The target is adenylyl-sulfate kinase from Desulfobacca acetoxidans.

Target sequence: MSFTVWFTGLPCSGKTTLSRRLYNYLKHWDYQVHLMDGDAIRAQLPRPLSFSKEDRDSHGRRLGSLAQSINDRGIICIVAAITPYAETREHNRRTLAKYIEVFCSCPVAVAESRDSRGLYAKARSGKISNFTGVSDPYEEPEAPEVVVFTEQEDIDTSLAKILDYLEKHGLIQETPKPRQHPETQPGEISPVN

Starting binder sequence: SVEEAEEEFLKLLMELMEKVMKKLKGEDPEDYMFLLAVLQHMKQNTKNDEDLTEEEKEKKIRELIGVQEVLKKKMKKAIEAEKAAQ

In silico complex, binder last:
Amino acid sequence: MSFTVWFTGLPCSGKTTLSRRLYNYLKHWDYQVHLMDGDAIRAQLPRPLSFSKEDRDSHGRRLGSLAQSINDRGIICIVAAITPYAETREHNRRTLAKYIEVFCSCPVAVAESRDSRGLYAKARSGKISNFTGVSDPYEEPEAPEVVVFTEQEDIDTSLAKILDYLEKHGLIQETPKPRQHPETQPGEISPVN
Amino acid sequence: SVEEAEEEFLKLLMELMEKVMKKLKGEDPEDYMFLLAVLQHMKQNTKNDEDLTEEEKEKKIRELIGVQEVLKKKMKKAIEAEKAAQ
Repeated sequence: MSFTVWFTGLPCSGKTTLSRRLYNYLKHWDYQVHLMDGDAIRAQLPRPLSFSKEDRDSHGRRLGSLAQSINDRGIICIVAAITPYAETREHNRRTLAKYIEVFCSCPVAVAESRDSRGLYAKARSGKISNFTGVSDPYEEPEAPEVVVFTEQEDIDTSLAKILDYLEKHGLIQETPKPRQHPETQPGEISPVN
Repeated sequence: SVEEAEEEFLKLLMELMEKVMKKLKGEDPEDYMFLLAVLQHMKQNTKNDEDLTEEEKEKKIRELIGVQEVLKKKMKKAIEAEKAAQ
């Protein structure tokens, strides 16, 4: 049995970049890992869904079912998806054997400033409906396993917070710590082997 | 080996799709559309995978296309069965 790391947050909050960095890290260390970008998958649908609350809930639950099937094969699953409704995330928390929620905390004004594709601008002008953070709500997680503040932290700091959680909980092997200096400070006693 | 890993990839992918379809009940055309979108996303990921040679990319993409074709046929049958039940 494996685990799922689920990145949630506003559009343009850094979910995709950070999830890809985690994916690349785990692949580099020879973990079996799969990355699902839920928003990219949604964009590939042959017929646009209305993206009502019910449609977003259904999409989020389908991603969860796929993630559990991947976990059943001993593969780590990384999901990057807005998943704006707490009810959807709580369902996945209950049904996934091991669910690690990473909240990409980012003020909407900052996320909007990062929007190189103009999606926030289109949403504010009404050209895009049902846009999370503009016309549709985002319900912040109450108890995510990890919070990263993408407007304050560089990506390496945010990644380190996620890796520290995974290591502390025995989900991945700890990175070897640098040996403490063989000479102790004056007045300290070295451990005896 | 690479050959063993490639054969296992197709087998695992087919088994994964079957298990996910069972969890999604496999009776709703939207479930098939979701899985087709997942496979399309995997093709894009394969194209962008810097650890794969162009030959490896082509082989994986062909396998993903094959699975998409199987799912499209199943979706078509499911739609036809739903229309007949109306």

All structures and binding effects here are computed estimates that only experiments could confirm.

If we introduce F34I into the starting binder, should we expect it to improve?

Result: No, expect a large decline. Phe34, on the binder's second helix, rests against the target's Ile41, His59, Arg62, Leu63 and Leu66. With isoleucine there, no reliable pose emerges. Both side chains are hydrophobic, so the ring's reach and flat shape probably matter.

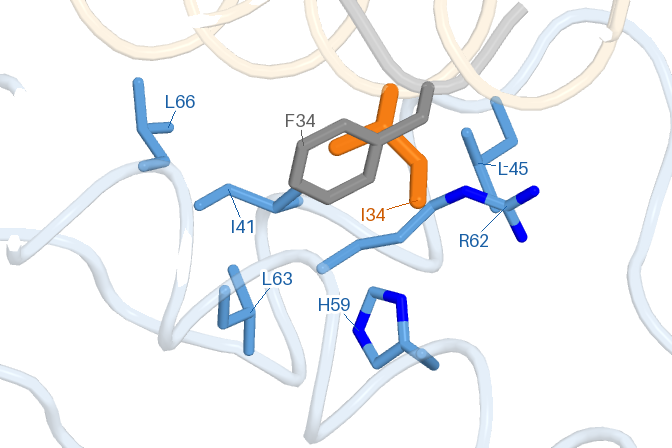
F34I is shown among target Ile41, His59, Arg62, Leu63 and Leu66, with the old side chain gray, the new one orange and target residues blue. Dashes in these pictures mark polar contacts in a single prediction; a bond that most other predictions lack is treated as absent in the text.

True or false: E15F/Q40K weakens predicted binding.

Result: True, it is predicted to weaken. On the binder's first helix, Glu15 only grazes target Arg73, whereas Phe15 lies against Ser69 and Arg73. On the second helix, Lys40 meets target Gln44 as Gln40 does. Binder Leu24 loses target Arg62, but the contacts do not reveal which mutation is responsible.

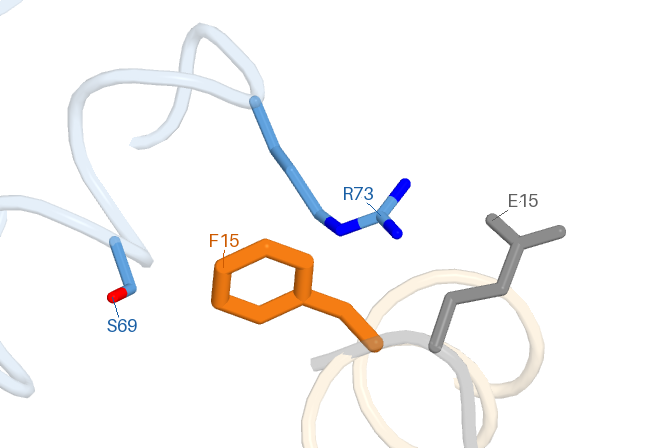
E15F is shown beside target Ser69 and Arg73.

Can you tell whether L24N damages the interface?

Result: Yes, binding is predicted to suffer. Leu24, on the first helix, leans on target Arg62 and Ser65, while the shorter, polar asparagine finds no lasting partner. Binder Val20 also leaves target Leu66. A new salt bridge from binder Asp51 to target Lys27 apparently cannot replace this packing.

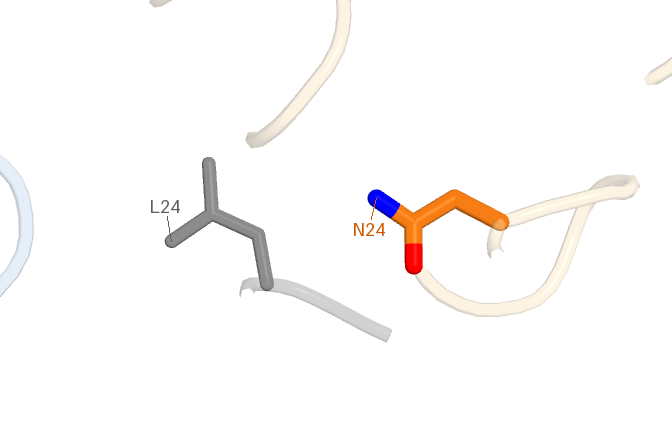
L24N is shown with the old binder laid onto the new pose and no target residue near enough to draw.

Is predicted binding preserved, improved or reduced following F34D/Q40H?

Result: Greatly reduced in the prediction. The mutant has no trustworthy pose in which to follow the binder's Phe34 contacts or the one between its Gln40 and target Gln44. A short, charged aspartate in a largely hydrophobic pocket is the likelier culprit, though the mutations are not separated.

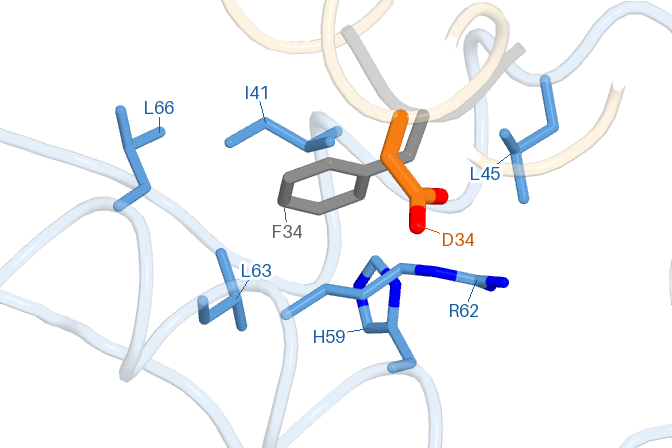
F34D is shown on the earlier design's pose, among target Ile41, His59, Arg62, Leu63 and Leu66.

If we introduce L12H/D49F, should we expect an improvement?

Result: No, expect a steep decline, with the binder's placement left uncertain. Beforehand, Leu12 on its first helix only brushes target Arg73, and Asp49 in a loop has no regular partner. These contacts do not explain the loss, which might instead reflect a disturbed binder fold.

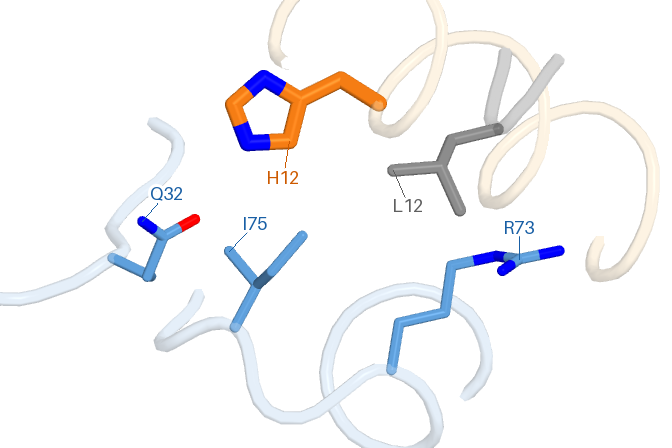
L12H is shown on the earlier design's pose, near target Gln32, Arg73 and Ile75.

True or false: E30M makes for a weaker predicted binder.

Result: True, the computed binding is weaker. On the second helix, Glu30's salt bridge to target Arg62 gives way to methionine packing against the target's loop residues Leu45 and Leu49. Salt bridges form from binder Glu8 to target Arg73 and from binder Asp51 to target Lys27, but binder Leu24 loses Arg62. That wider rearrangement may matter more than the missing charge.

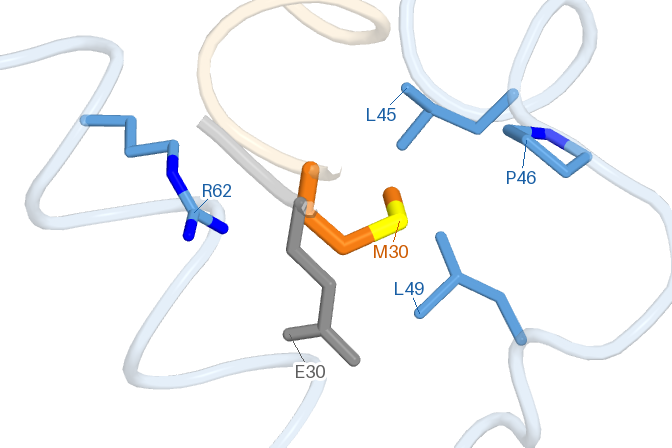
E30M is shown with target Leu45, Pro46, Leu49 and Arg62.

Would you be able to say whether E15Q/E30K harms the interface?

Result: No harm is apparent, as predicted binding stays about level. Binder Lys30 gives up the salt bridge and only skims target Asp55 and Arg62. Meanwhile, Gln15 turns a glancing contact with target Arg73 into a hydrogen bond, and binder His41 gains target Ala40. Either Glu30's bridge is dispensable or these gains offset its loss. The starting design remains the running best.

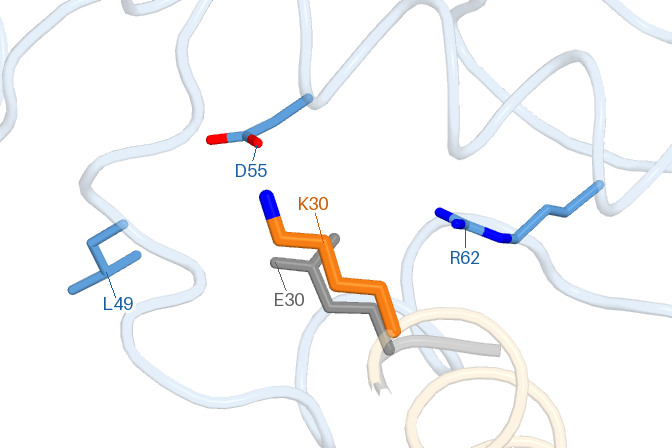
E30K is shown near target Leu49, Asp55 and Arg62.

Does D31Y preserve, improve or reduce predicted binding?

Result: It reduces predicted binding. Asp31, on the second helix, forms a salt bridge with target Arg62, whereas tyrosine merely rests against it. The pose shifts: binder Phe9 reaches target His34, while binder Val20 and Leu24 lose target Leu66 and Arg62, respectively. A small acid seems to fit here better than a bulky ring.

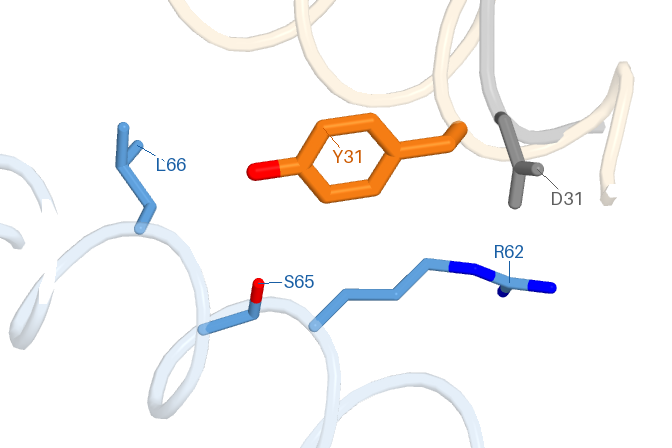
D31Y is shown beside target Arg62, Ser65 and Leu66.

Should we expect the binder to improve with L12Y/F34T?

Result: No, expect a large decline and no dependable pose. Binder Leu12 has little target contact to lose, but threonine is too small to fill the space Phe34 occupies. That agrees with F34I, although Tyr12 may contribute too.

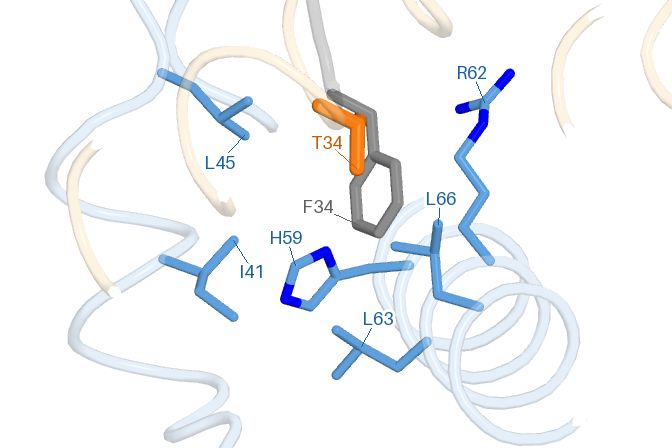
F34T is shown among target Ile41, His59, Arg62, Leu63 and Leu66.

True or false: K23Q/A37N lowers predicted affinity.

Result: True, predicted affinity falls. On the first helix, Lys23's salt bridge to target Asp72 is replaced by a glutamine hydrogen bond to Ser69. On the second, Asn37 keeps alanine's contacts with target Ile41, Gln44 and Leu45, but puts a polar amide against mostly hydrophobic neighbours. Either change could be costly.

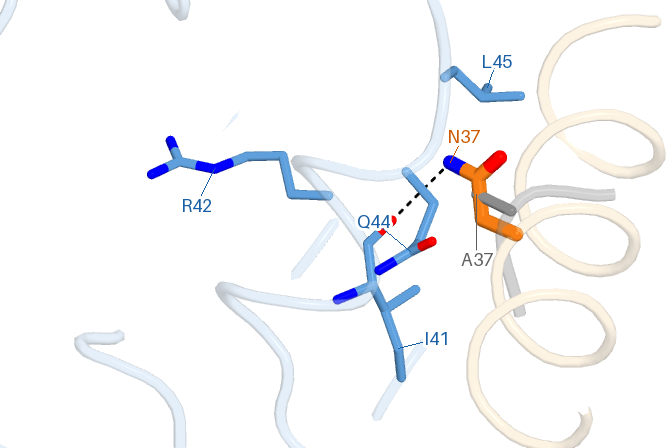
A37N is shown with target Ile41, Arg42, Gln44 and Leu45.

Can you tell whether K23R damages the interface?

Result: No, it is predicted to benefit binding. Arg23 keeps the salt bridge to target Asp72, adds hydrogen bonds to Gln68 and Ser69, and packs against Ser65 and Gln68. Its broad guanidinium group probably helps by engaging more of this polar helix face than lysine can. Elsewhere, binder His41 gains target Met36, and binder Asn45 hydrogen-bonds to the backbone of target Leu35. This mutant becomes the running best, so K23R is carried forward.

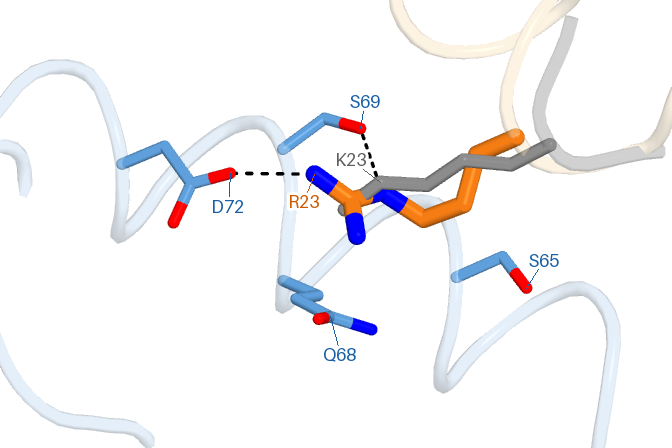
K23R is shown with target Ser65, Gln68, Ser69 and Asp72.

Is predicted binding preserved, improved or reduced when F34Y/V38I is added to the running best?

Result: Sharply reduced, by prediction. Binder Tyr34 hydrogen-bonds to target His59 and gains Leu45, keeping Ile41 and Arg62 but losing Leu63 and Leu66. Ile38, also on the second helix, retains valine's contacts with target Ile41 and Leu66. Binder Arg23 loses target Ser65 and Ser69, and binder Leu24 loses target Arg62. Extra bulk from either mutation may keep the helices from seating closely.

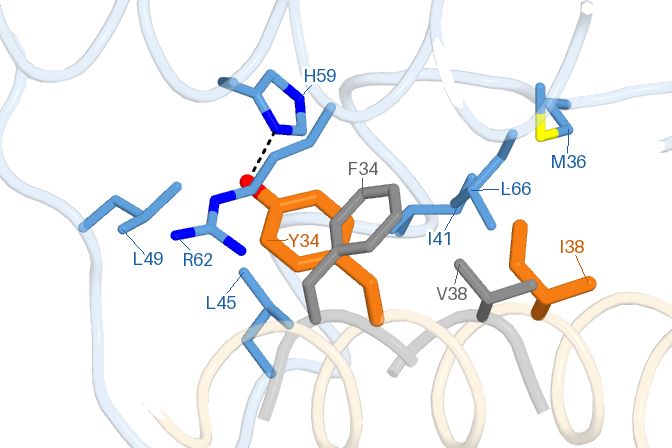
F34Y/V38I is shown among target residues including Ile41, Leu45, His59, Arg62 and Leu66.

If we introduce V20L, should we expect an improvement?

Result: No, expect a decline. Val20, on the first helix, touches target Leu66, yet the larger leucine holds no consistent contact. Binder Leu24 also loses target Ser65, and binder His41 loses target Met36 and its hydrogen bond to the Asp37 backbone. The position seems to need valine's compact shape.

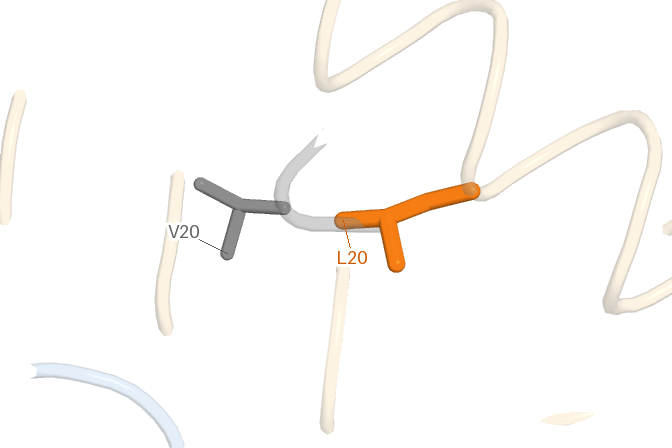
V20L is shown with the old binder laid onto the new pose and no target residue within drawing range.

True or false: K19S/H41Y weakens predicted binding.

Result: False, it is predicted to strengthen. On the first helix, Lys19 hardly reaches target Ser69, whereas Ser19 hydrogen-bonds to it. On the second, Tyr41 keeps histidine's packing on target Met36, Asp37 and Ile41 and its hydrogen bond to the Asp37 backbone. It adds packing on Ala40 and a hydrogen bond to the Leu35 backbone, plausibly because its longer ring carries a hydroxyl to that strand.

Binder Asp28 gains a salt bridge to target Arg62, while binder Asn45 and Asp49 lose their links to target Leu35 and Lys27. Neither mutation can be credited alone, and both join K23R in the new running best.

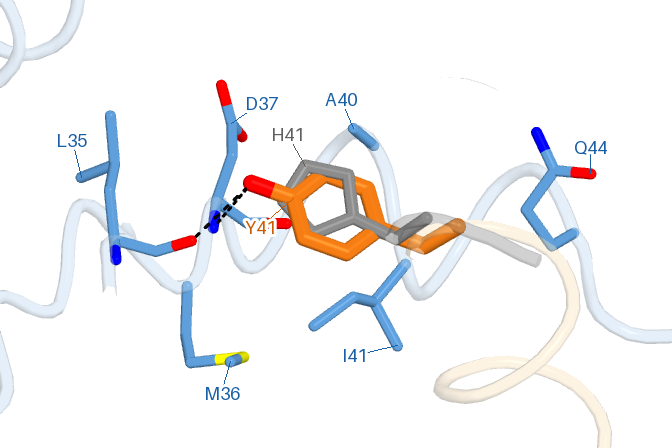
H41Y is shown with target Leu35, Met36, Asp37, Ala40, Ile41 and Gln44.

Would you be able to say whether S19T/F34E harms the interface?

Result: Yes, binding is predicted to suffer badly. Binder Thr19 only packs on target Ser69, hydrogen-bonding to Arg73 instead. Glu34 forms a hydrogen bond with target His59 and a salt bridge with Arg62, but abandons Ile41, Leu63 and Leu66. Binder Asp28 loses its own bridge to Arg62. The polar gains probably cannot repay the lost hydrophobic packing, though Thr19's share is unknown.

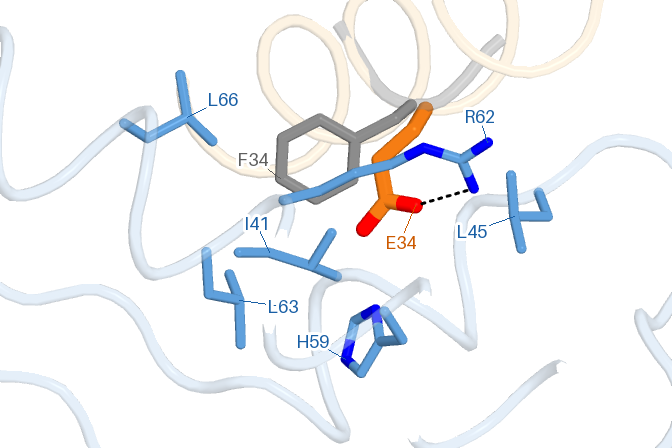
F34E is shown among target Ile41, His59, Arg62, Leu63 and Leu66.

Does L16A preserve, improve or reduce predicted binding?

Result: It reduces predicted binding. Leu16, on the first helix, covers target Ser69, Ile70 and Arg73. Alanine falls short of Arg73, which binder Leu12 and Glu15 now touch. Binder Ser19 loses its hydrogen bond to target Ser69, and binder Arg23 trades packing on target Ser65 and Gln68 for a hydrogen bond to the Ser65 backbone. Leucine's bulk appears to steady this stretch.

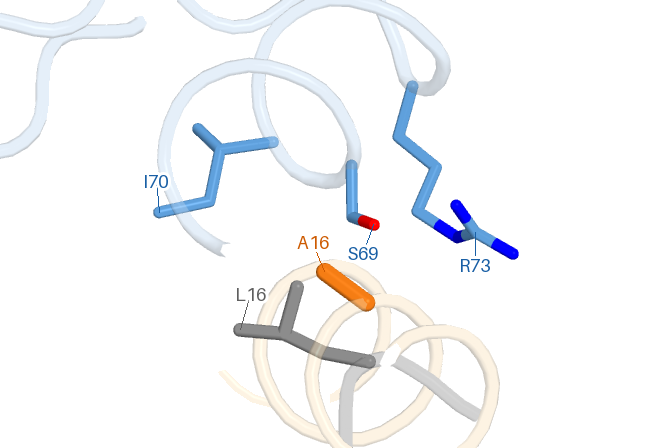
L16A is shown beside target Ser69, Ile70 and Arg73.

Should we expect the binder to improve with F34E/Y41K?

Result: No, expect a large decline. The binder adopts a different pose, with Glu34 out of the pocket and forming a salt bridge to target Arg47. Lys41 has none of tyrosine's backbone hydrogen bonds and only brushes target Gln44. Removing both rings probably leaves too little to hold the second helix in place.

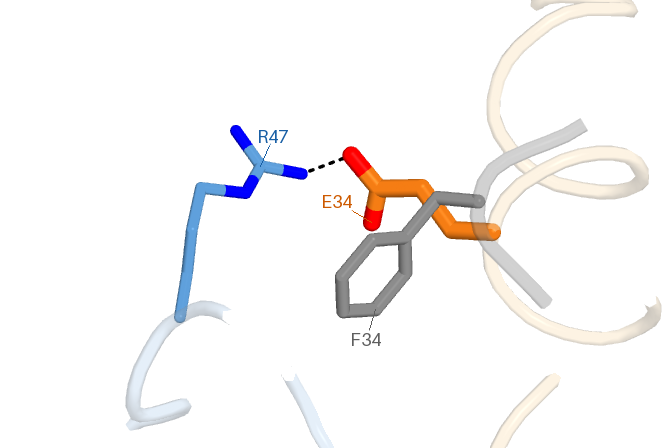
F34E is shown with target Arg47, the old binder laid onto the new pose.

The best design overall carries K19S/K23R/H41Y. It is predicted to bind far better than the starting design, with a confidently modelled interface.

Final binder sequence: SVEEAEEEFLKLLMELMESVMKRLKGEDPEDYMFLLAVLQYMKQNTKNDEDLTEEEKEKKIRELIGVQEVLKKKMKKAIEAEKAAQ

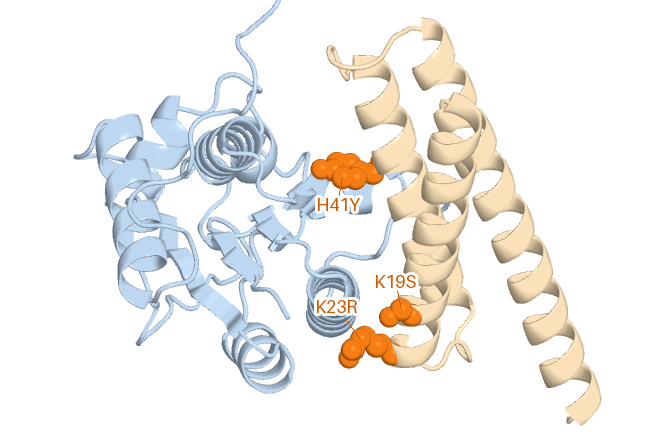
The whole final complex is shown with the target pale blue, the binder pale orange and the side chains that differ from the start as orange spheres.

The predictions favor phenylalanine at binder position 34, in the pocket formed by target Ile41, His59, Arg62, Leu63 and Leu66. Every mutant that replaces it fares far worse, although only F34I tests that position alone. Around it, they favor closely fitted hydrophobic side chains: binder Leu16 against target Ile70 and Arg73, Val20 against target Leu66, and Leu24 against target Arg62 and Ser65. Binder Ala37 and Val38 also stay small, though each is changed only alongside another mutation.

At the polar edges, the predictions favor binder Arg23 opposite target Asp72 and Ser69, and binder Asp31 opposite target Arg62. They also favor Ser19 and Tyr41 as a pair, hydrogen-bonding respectively to target Ser69 and to the backbone of target Leu35 and Asp37. They argue against putting charge in the central pocket, shrinking binder Leu16, enlarging Val20, making Leu24 polar, or trading the acids at binder positions 30 and 31 for methionine and tyrosine, respectively.